Side-chain requirements of a nanobody against the RelE toxin

The surface considered here lies on RelE, an mRNA interferase from Pseudomonadota, where β-strands run beside a pair of helices. A nanobody is varied against it, and each design is compared with the current lead, the best design up to that point. Every structure and effect described is a prediction, and none rests on a binding measurement. Residues are numbered sequentially along each chain, without an antibody numbering scheme.

Target sequence: MSYELAFYPSAQREWDKLDNSIKQQFKNVLARRLENPRVPSAALHNMPDCYKIKLRRAGYRLVYHVDDNVIVVSVISVGKRERNAVYDTAQNRLHNDE

Starting nanobody: QVQLVESGGGLVQAGDSLRLSCAASGRGFDIAVFGWFRQAPGKERERVASIRWLDDKTDYADSVKGRFTISRDNAKRTLYLQMNTLKPEDTAVYYCAARELREWDYWGQGTQVTVSS

Backbone model:
Amino acid sequence: MSYELAFYPSAQREWDKLDNSIKQQFKNVLARRLENPRVPSAALHNMPDCYKIKLRRAGYRLVYHVDDNVIVVSVISVGKRERNAVYDTAQNRLHNDE
Amino acid sequence: QVQLVESGGGLVQAGDSLRLSCAASGRGFDIAVFGWFRQAPGKERERVASIRWLDDKTDYADSVKGRFTISRDNAKRTLYLQMNTLKPEDTAVYYCAARELREWDYWGQGTQVTVSS
């Protein structure tokens, strides 16, 4: 069963700023994650039901939340890997539903 | 929000082919599920085909499988419906639509397709 993909409004704005190469790399990984989104090695310990995608060469990170009740993966934040900004932003948005 | 504009409808004969286009703009285009719906006079609107923007996963109504093909061009932000081997039963107003989650909230104005025998 394939999960549906959604973006927090603020994450959508961050996504729109990415160049096409970065978007394509994330799309490839997201497509696989939508088929099985709970990847233990990608789990964020301080954020329940949240997981990360790292684009190591490009230096970008993406954080998503998994809701098994409605079968949705929601992208919370995406950006350059820099001083944990992406993770801190995702945590704030999850608590504030943004 | 997503804005959608259809084009390419017209009058054709049974057995002909026709390609519909849908220009998409606005925020969220990259993450939406897009679809084509149709509504014949006196009938309920029905889903014809859908495509997930992320990976092009498609789904088709049984009545059009093998005859219609949904596709998209990200560079042009355009959705297509290639309709082959058209039948009089395909006569309808065709709508482009987008879904961000569970509900089809974004609709075009529709384009008429008429297939004469």
């Amino acid at each position: 069963m394939s999960y549906e993909l959604a973006f927090y409004p603020s994450a959508q704005r961050e996504w729109d700023k990415l160049d096409n190469s970065i978007k394509q790399q994330f799309k490839n990984v997201l497509a696989r994650r939508l088929e099985n989104p709970r990847v233990p090695s990608a789990a964020l310990h301080n954020m329940p039901d949240c997981y990360k995608i790292k684009l190591r060469r490009a230096g970008y990170r993406l954080v998503y939340h998994v809701d098994d009740n409605v079968i949705v993966v929601s992208v919370i934040s995406v950006g350059k890997r820099e001083r944990n900004a992406v993770y801190d932003t995702a945590q704030n948005r999850l608590h504030n539903d943004e | 929000q997503v804005q959608l504009v259809e084009s390419g409808g017209g009058l054709v004969q049974a057995g002909d082919s026709l390609r519909l286009s849908c220009a998409a703009s606005g925020r969220g285009f990259d993450i939406a599920v897009f679809g084509w719906f149709r509504q014949a006079p006196g009938k309920e609107r029905e889903r014809v085909a859908s495509i997930r923007w992320l990976d092009d996963k498609t789904d088709y109504a049984d009545s059009v499988k093998g005859r219609f093909t949904i596709s998209r061009d990200n560079a042009k932000r355009t959705l297509y419906l290639q309709m082959n081997t058209l039948k009089p039963e395909d006569t309808a107003v065709y709508y482009c639509a987008a879904r961000e989650l569970r509900e089809w909230d974004y609709w075009g104005q529709g384009t008429q397709v008429t297939v004469s025998s």

1. The first design puts methionine in place of Asp30, in the binder's CDR1 loop. The starting nanobody has no reliable pose, so the aspartate has no assignable partners. The swap is predicted to be helpful, and this design becomes the current lead. Met30 lies against target Phe7 and Gln12, and a flexible, nonpolar chain probably suits the aromatic ring better than a carboxylate does.

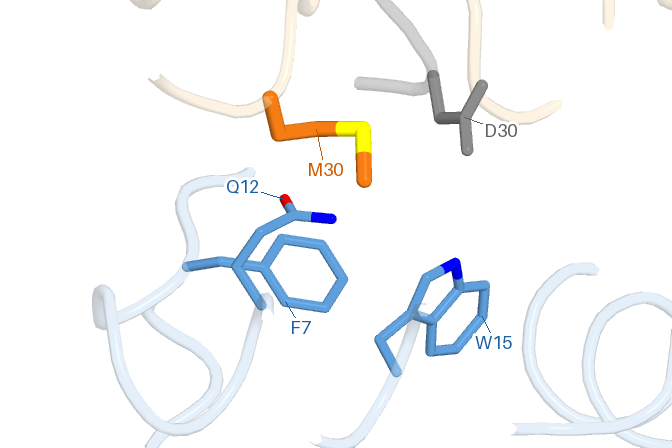
Methionine (orange) in place of Asp30 (gray, from the old binder laid onto the new pose), with target Phe7, Gln12 and Trp15 in blue. Each close-up shows one of several predicted models, with close polar atoms joined by dashes; only those that persist from model to model count as bonds in the text.

2. In CDR3, histidine takes the place of Arg102, which rests on target Glu4 and hydrogen-bonds to the backbone of Val70 and Ile71. This design is expected to be a weaker binder and is set aside. His102 touches target Val70 and Val72 but makes neither hydrogen bond, and binder Leu101 loses contact with Glu4. The missing backbone bonds are the likely cost.

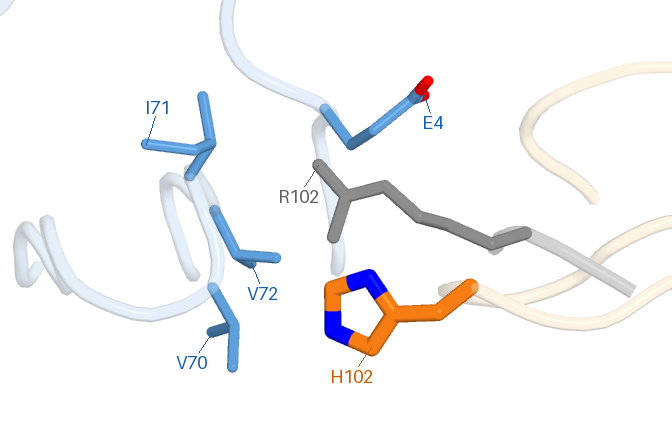
Histidine in place of Arg102, near target Glu4, Val70, Ile71 and Val72.

3. Leucine is tried in place of Phe29, a CDR1 residue that only grazes target Pro9 and Gln12. The swap is predicted to be harmless but brings no gain, so the lead stands. Leu29 just brushes Gln12, suggesting that the ring contributes little here.

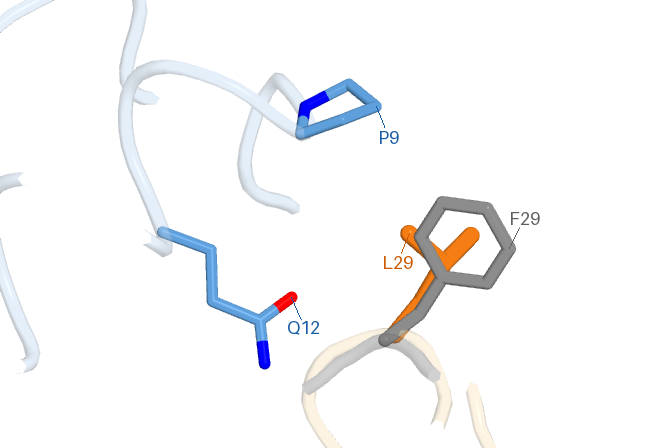
Leucine in place of Phe29, beside target Pro9 and Gln12.

4. Asp55, in CDR2, makes glancing contact with target Ala31. With leucine in its place, the design is expected to be a much weaker binder and is dropped. It has no dependable pose. So light a contact does not explain the loss, though the aspartate may help shape its own loop.

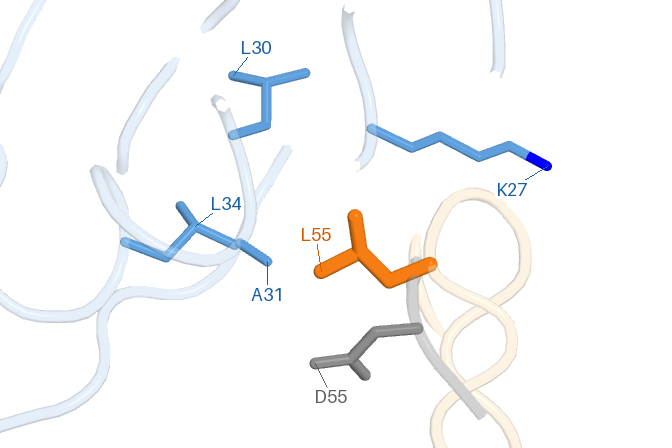
Leucine in place of Asp55, near target Lys27, Leu30, Ala31 and Leu34.

5. Glutamine replaces the neighboring Leu54, which sits against target Leu5, Lys27, Leu30, Ala31 and Leu34. The swap is predicted to be very harmful and is not kept. The model no longer settles on a pose, probably because this largely hydrophobic patch offers a polar amide little in return for shedding its water.

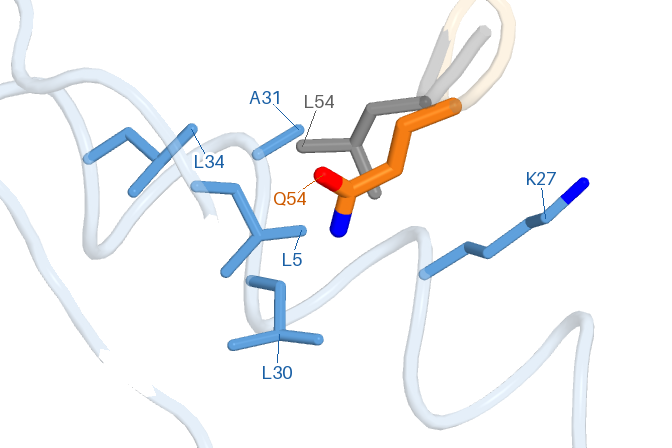
Glutamine in place of Leu54, laid onto the earlier pose, with target Leu5, Lys27, Leu30, Ala31 and Leu34.

6. This design has leucine in place of Asp105, a CDR3 residue with no stable target contact. It is expected to be a much stronger binder and becomes the current lead. Leu105 also stays clear of the target, but the interface shifts. Binder Ala32 and Arg99 now pack against target Glu4, and Trp53 against Leu5. Binder Leu54 leaves Leu5, Leu101 leaves Glu4, and Arg102 loses its bond to Val70. The benefit seems indirect, perhaps arising from a change in how CDR3 sits.

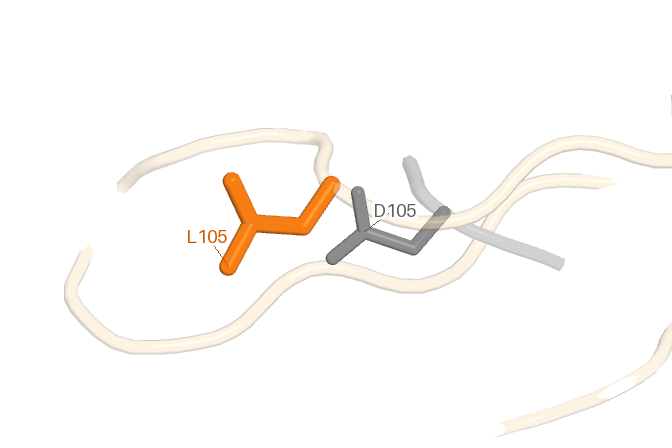
Leucine in place of Asp105, with no target residue close enough to be drawn.

7. Histidine in place of Arg102 is tried on the new lead. Here the arginine hydrogen-bonds to the backbone of target Ser2 and Ile71, bonds to Glu4 through its own backbone, and packs against Glu4, Ile71 and Val72. The swap is predicted to be harmless this time, without displacing the lead. His102 hydrogen-bonds to Glu4 and to the backbone of Val70 and Ile71, while binder Leu54 regains target Leu5. Histidine is probably tolerated because it now reaches the backbone groups it missed in design 2.

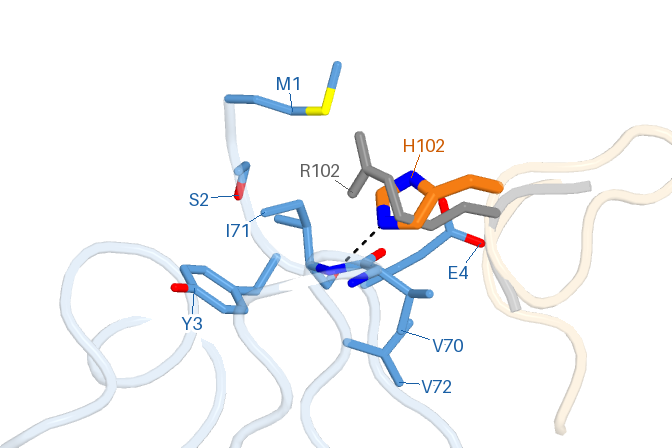
Histidine in place of Arg102, among target Ser2, Glu4, Val70, Ile71 and Val72.

8. Glutamate in place of Arg102 reverses the charge beside target Glu4 and the backbone of Ser2 and Ile71. A much weaker binder is expected, and arginine stays. No reliable pose emerges. A carboxylate cannot donate hydrogen bonds to backbone carbonyls, and it probably repels Glu4 as well.

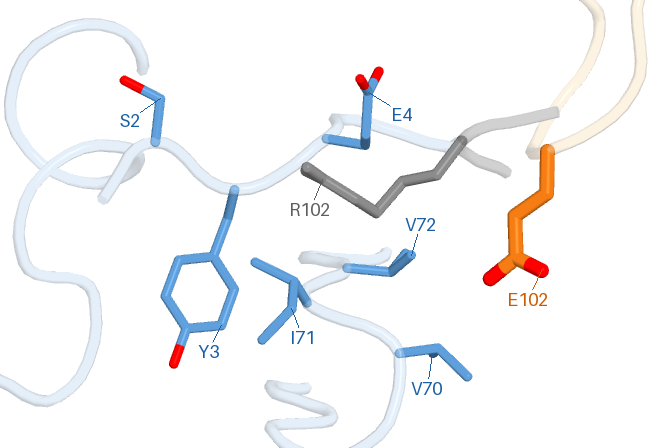
Glutamate in place of Arg102, with target Ser2, Glu4, Ile71 and Val72.

9. Tyrosine is put in place of Arg102, with its contacts to target Ser2, Glu4, Ile71 and Val72. The swap is predicted to be harmless, and the lead is unchanged. Tyr102 keeps the packing and hydrogen-bonds to the backbone of Glu4 and Ile71. Binder Leu54 gains target Leu5 and Leu101 gains a backbone bond to Glu4, while Arg99 stops packing there. Hydrogen bonding appears to matter more at position 102 than positive charge.

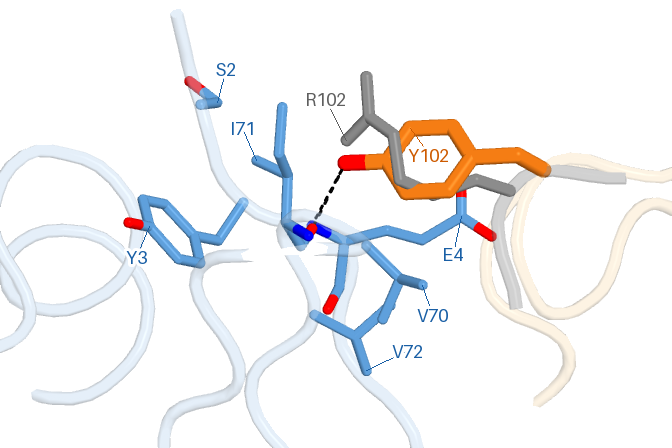
Tyrosine in place of Arg102, with target Ser2, Glu4, Ile71 and Val72.

10. Back in CDR1, asparagine takes the place of Ala32, which packs against target Glu4. The swap is predicted to be very harmful and is discarded. Asn32 bonds to the backbone of target Leu5, and Arg102 to that of Val70. However, Arg99 no longer packs against Glu4, and Arg102 lets go of Ser2 and Val72. The larger side chain may crowd the strand and unsettle CDR3, outweighing the new bonds.

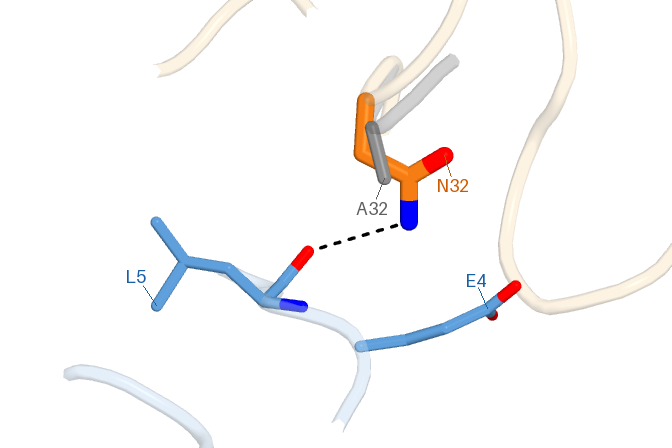
Asparagine in place of Ala32, next to target Glu4 and Leu5.

11. Arg99 in CDR3 lies against target Glu4 and forms a salt bridge with it. Glutamine in its place is expected to give a much weaker binder, so the lead is retained. The pose becomes uncertain, which suggests that a neutral amide cannot stand in for the charge pair.

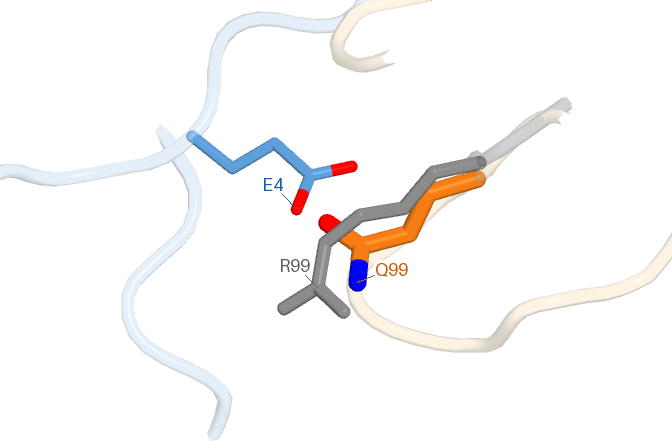
Glutamine in place of Arg99, with target Glu4.

12. Three CDR3 swaps come together: alanine in place of Arg99, glutamine in place of Glu100 and phenylalanine in place of Leu101. The old residues respectively form the salt bridge with target Glu4, skim Glu4 and pack against Val72. The combination is predicted to be very harmful and is not adopted. Ala99 has no lasting contact, Gln100 hydrogen-bonds to Glu4, and Phe101 keeps Val72 while adding a backbone bond to Glu4. Binder Arg102 trades its Val72 packing for a bond to Val70. The lost salt bridge is a plausible cause, given design 11, but the swaps cannot be separated.

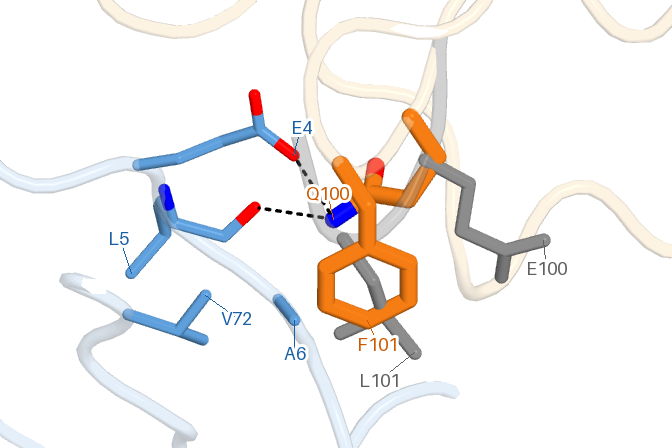
Phenylalanine in place of Leu101 and glutamine in place of Glu100, near target Glu4, Leu5, Ala6 and Val72.

13. Leucine goes in place of Trp53, the CDR2 residue that spans target Leu5, Phe7, Trp15 and Lys27. This design is expected to be a much weaker binder and is abandoned. It finds no convincing pose. Although hydrophobic, leucine is probably too small to cover the surface that the flat indole ring does.

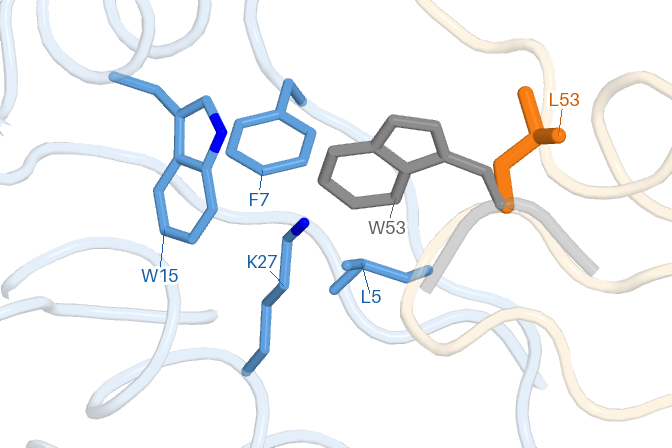
Leucine in place of Trp53, with target Leu5, Phe7, Trp15 and Lys27.

14. Glycine in place of Arg102 removes the side chain that reaches target Ser2, Glu4, Ile71 and Val72. The swap is predicted to be harmful, leaving the lead as it is. Gly102 retains only its backbone bond to Glu4, and binder Leu101 slips off Val72. The main chain evidently supplies only part of this position's modelled grip.

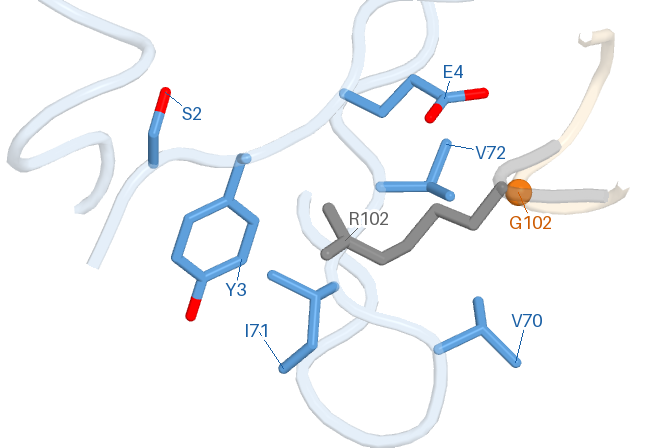
Glycine in place of Arg102, with target Ser2, Glu4, Ile71 and Val72.

15. Valine is tried in place of Leu54, which in the current lead touches target Lys27, Leu30, Ala31 and Leu34. A stronger binder is expected, and this design takes the lead. Val54 gives up Leu34 and gains Leu5. Binder Arg52 forms a salt bridge with target Glu35, and Asp55 settles against Ala31. Unlike glutamine, valine keeps the patch nonpolar, and its shorter reach may let CDR2 approach the helix more closely.

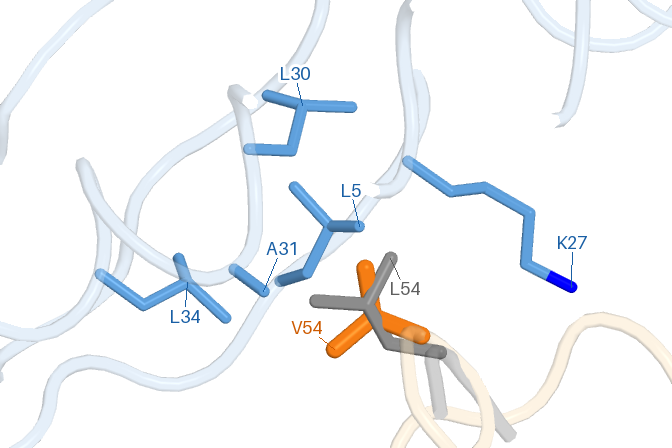
Valine in place of Leu54, against target Leu5, Lys27, Leu30, Ala31 and Leu34.

16. Isoleucine takes the place of Arg102, still bonded to the backbone of target Ser2 and Ile71. The swap is predicted to be very harmful and is rejected. No trustworthy pose remains. Isoleucine's side chain cannot hydrogen-bond, and its branched bulk may fit worse than glycine's empty space.

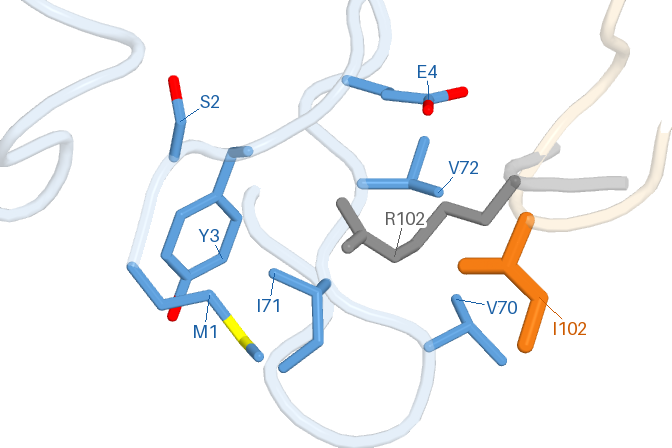
Isoleucine in place of Arg102, laid onto the earlier pose, with target Ser2, Glu4, Ile71 and Val72.

17. This design combines lysine in place of Gly28, leucine in place of Phe29 and histidine in place of Arg102. Neither CDR1 residue has a steady contact in the lead, while the arginine engages target Ser2, Glu4, Ile71 and Val72. Together the swaps are predicted to be helpful, and all are carried forward. Lys28 grazes target Gln12, Leu29 packs against Pro9 and Gln12, and His102 holds Glu4 and the backbone of Val70 and Ile71. Binder Met30 shifts its packing from Gln12 to Leu5 and Ala6, and Leu101 adds a backbone bond to Glu4. CDR1 may be better seated, but no single swap can be credited: the leucine and histidine bring no gain alone in earlier leads, and the lysine is never tested separately.

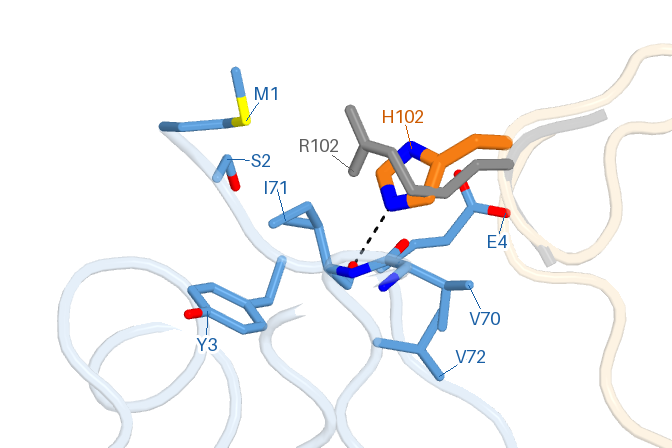
Histidine in place of Arg102, with target Ser2, Glu4, Val70, Ile71 and Val72.

Design 17 is the best overall. It carries Lys28, Leu29, Met30, Val54, His102 and Leu105, has a confidently modelled interface, and is expected to be a much stronger binder than the starting nanobody.

Final nanobody: QVQLVESGGGLVQAGDSLRLSCAASGRKLMIAVFGWFRQAPGKERERVASIRWVDDKTDYADSVKGRFTISRDNAKRTLYLQMNTLKPEDTAVYYCAARELHEWLYWGQGTQVTVSS

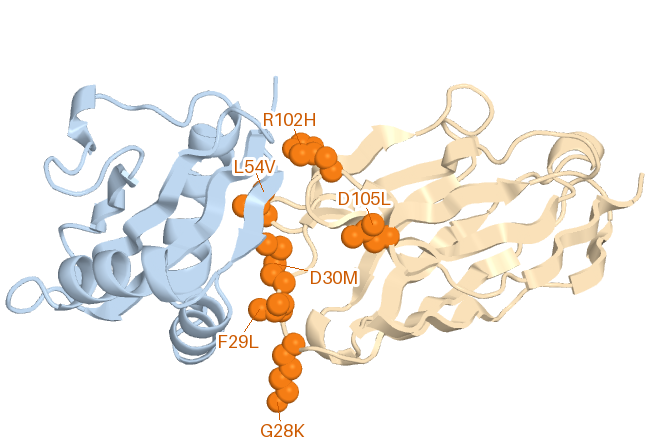
The whole final complex, with the target pale blue, the binder pale orange and the side chains that differ from the start as orange spheres.

Against this surface, the predictions favor a nonpolar center with polar anchors beside it. The center is the binder's Trp53, a broad aromatic across target Leu5, Phe7, Trp15 and Lys27, flanked by flexible methionine at position 30 and a compact hydrophobic residue at 54. Target Glu4 is best met by a positive charge at binder position 99 and a small side chain at 32. Position 102 favors a side chain that can hydrogen-bond to the target backbone at Ile71, as arginine, tyrosine and, depending on context, histidine do. Binder Arg52 adds a salt bridge to target Glu35, while the framework's Arg72 lies near the like-charged target Lys27, an untested liability.

The predictions argue against shrinking Trp53, making position 54 polar, putting asparagine at 32, neutralizing Arg99, or placing glutamate, isoleucine or glycine at 102. They also favor aspartate over leucine at 55 and the reverse at 105, so residues with little or no target contact should not be assumed free to vary.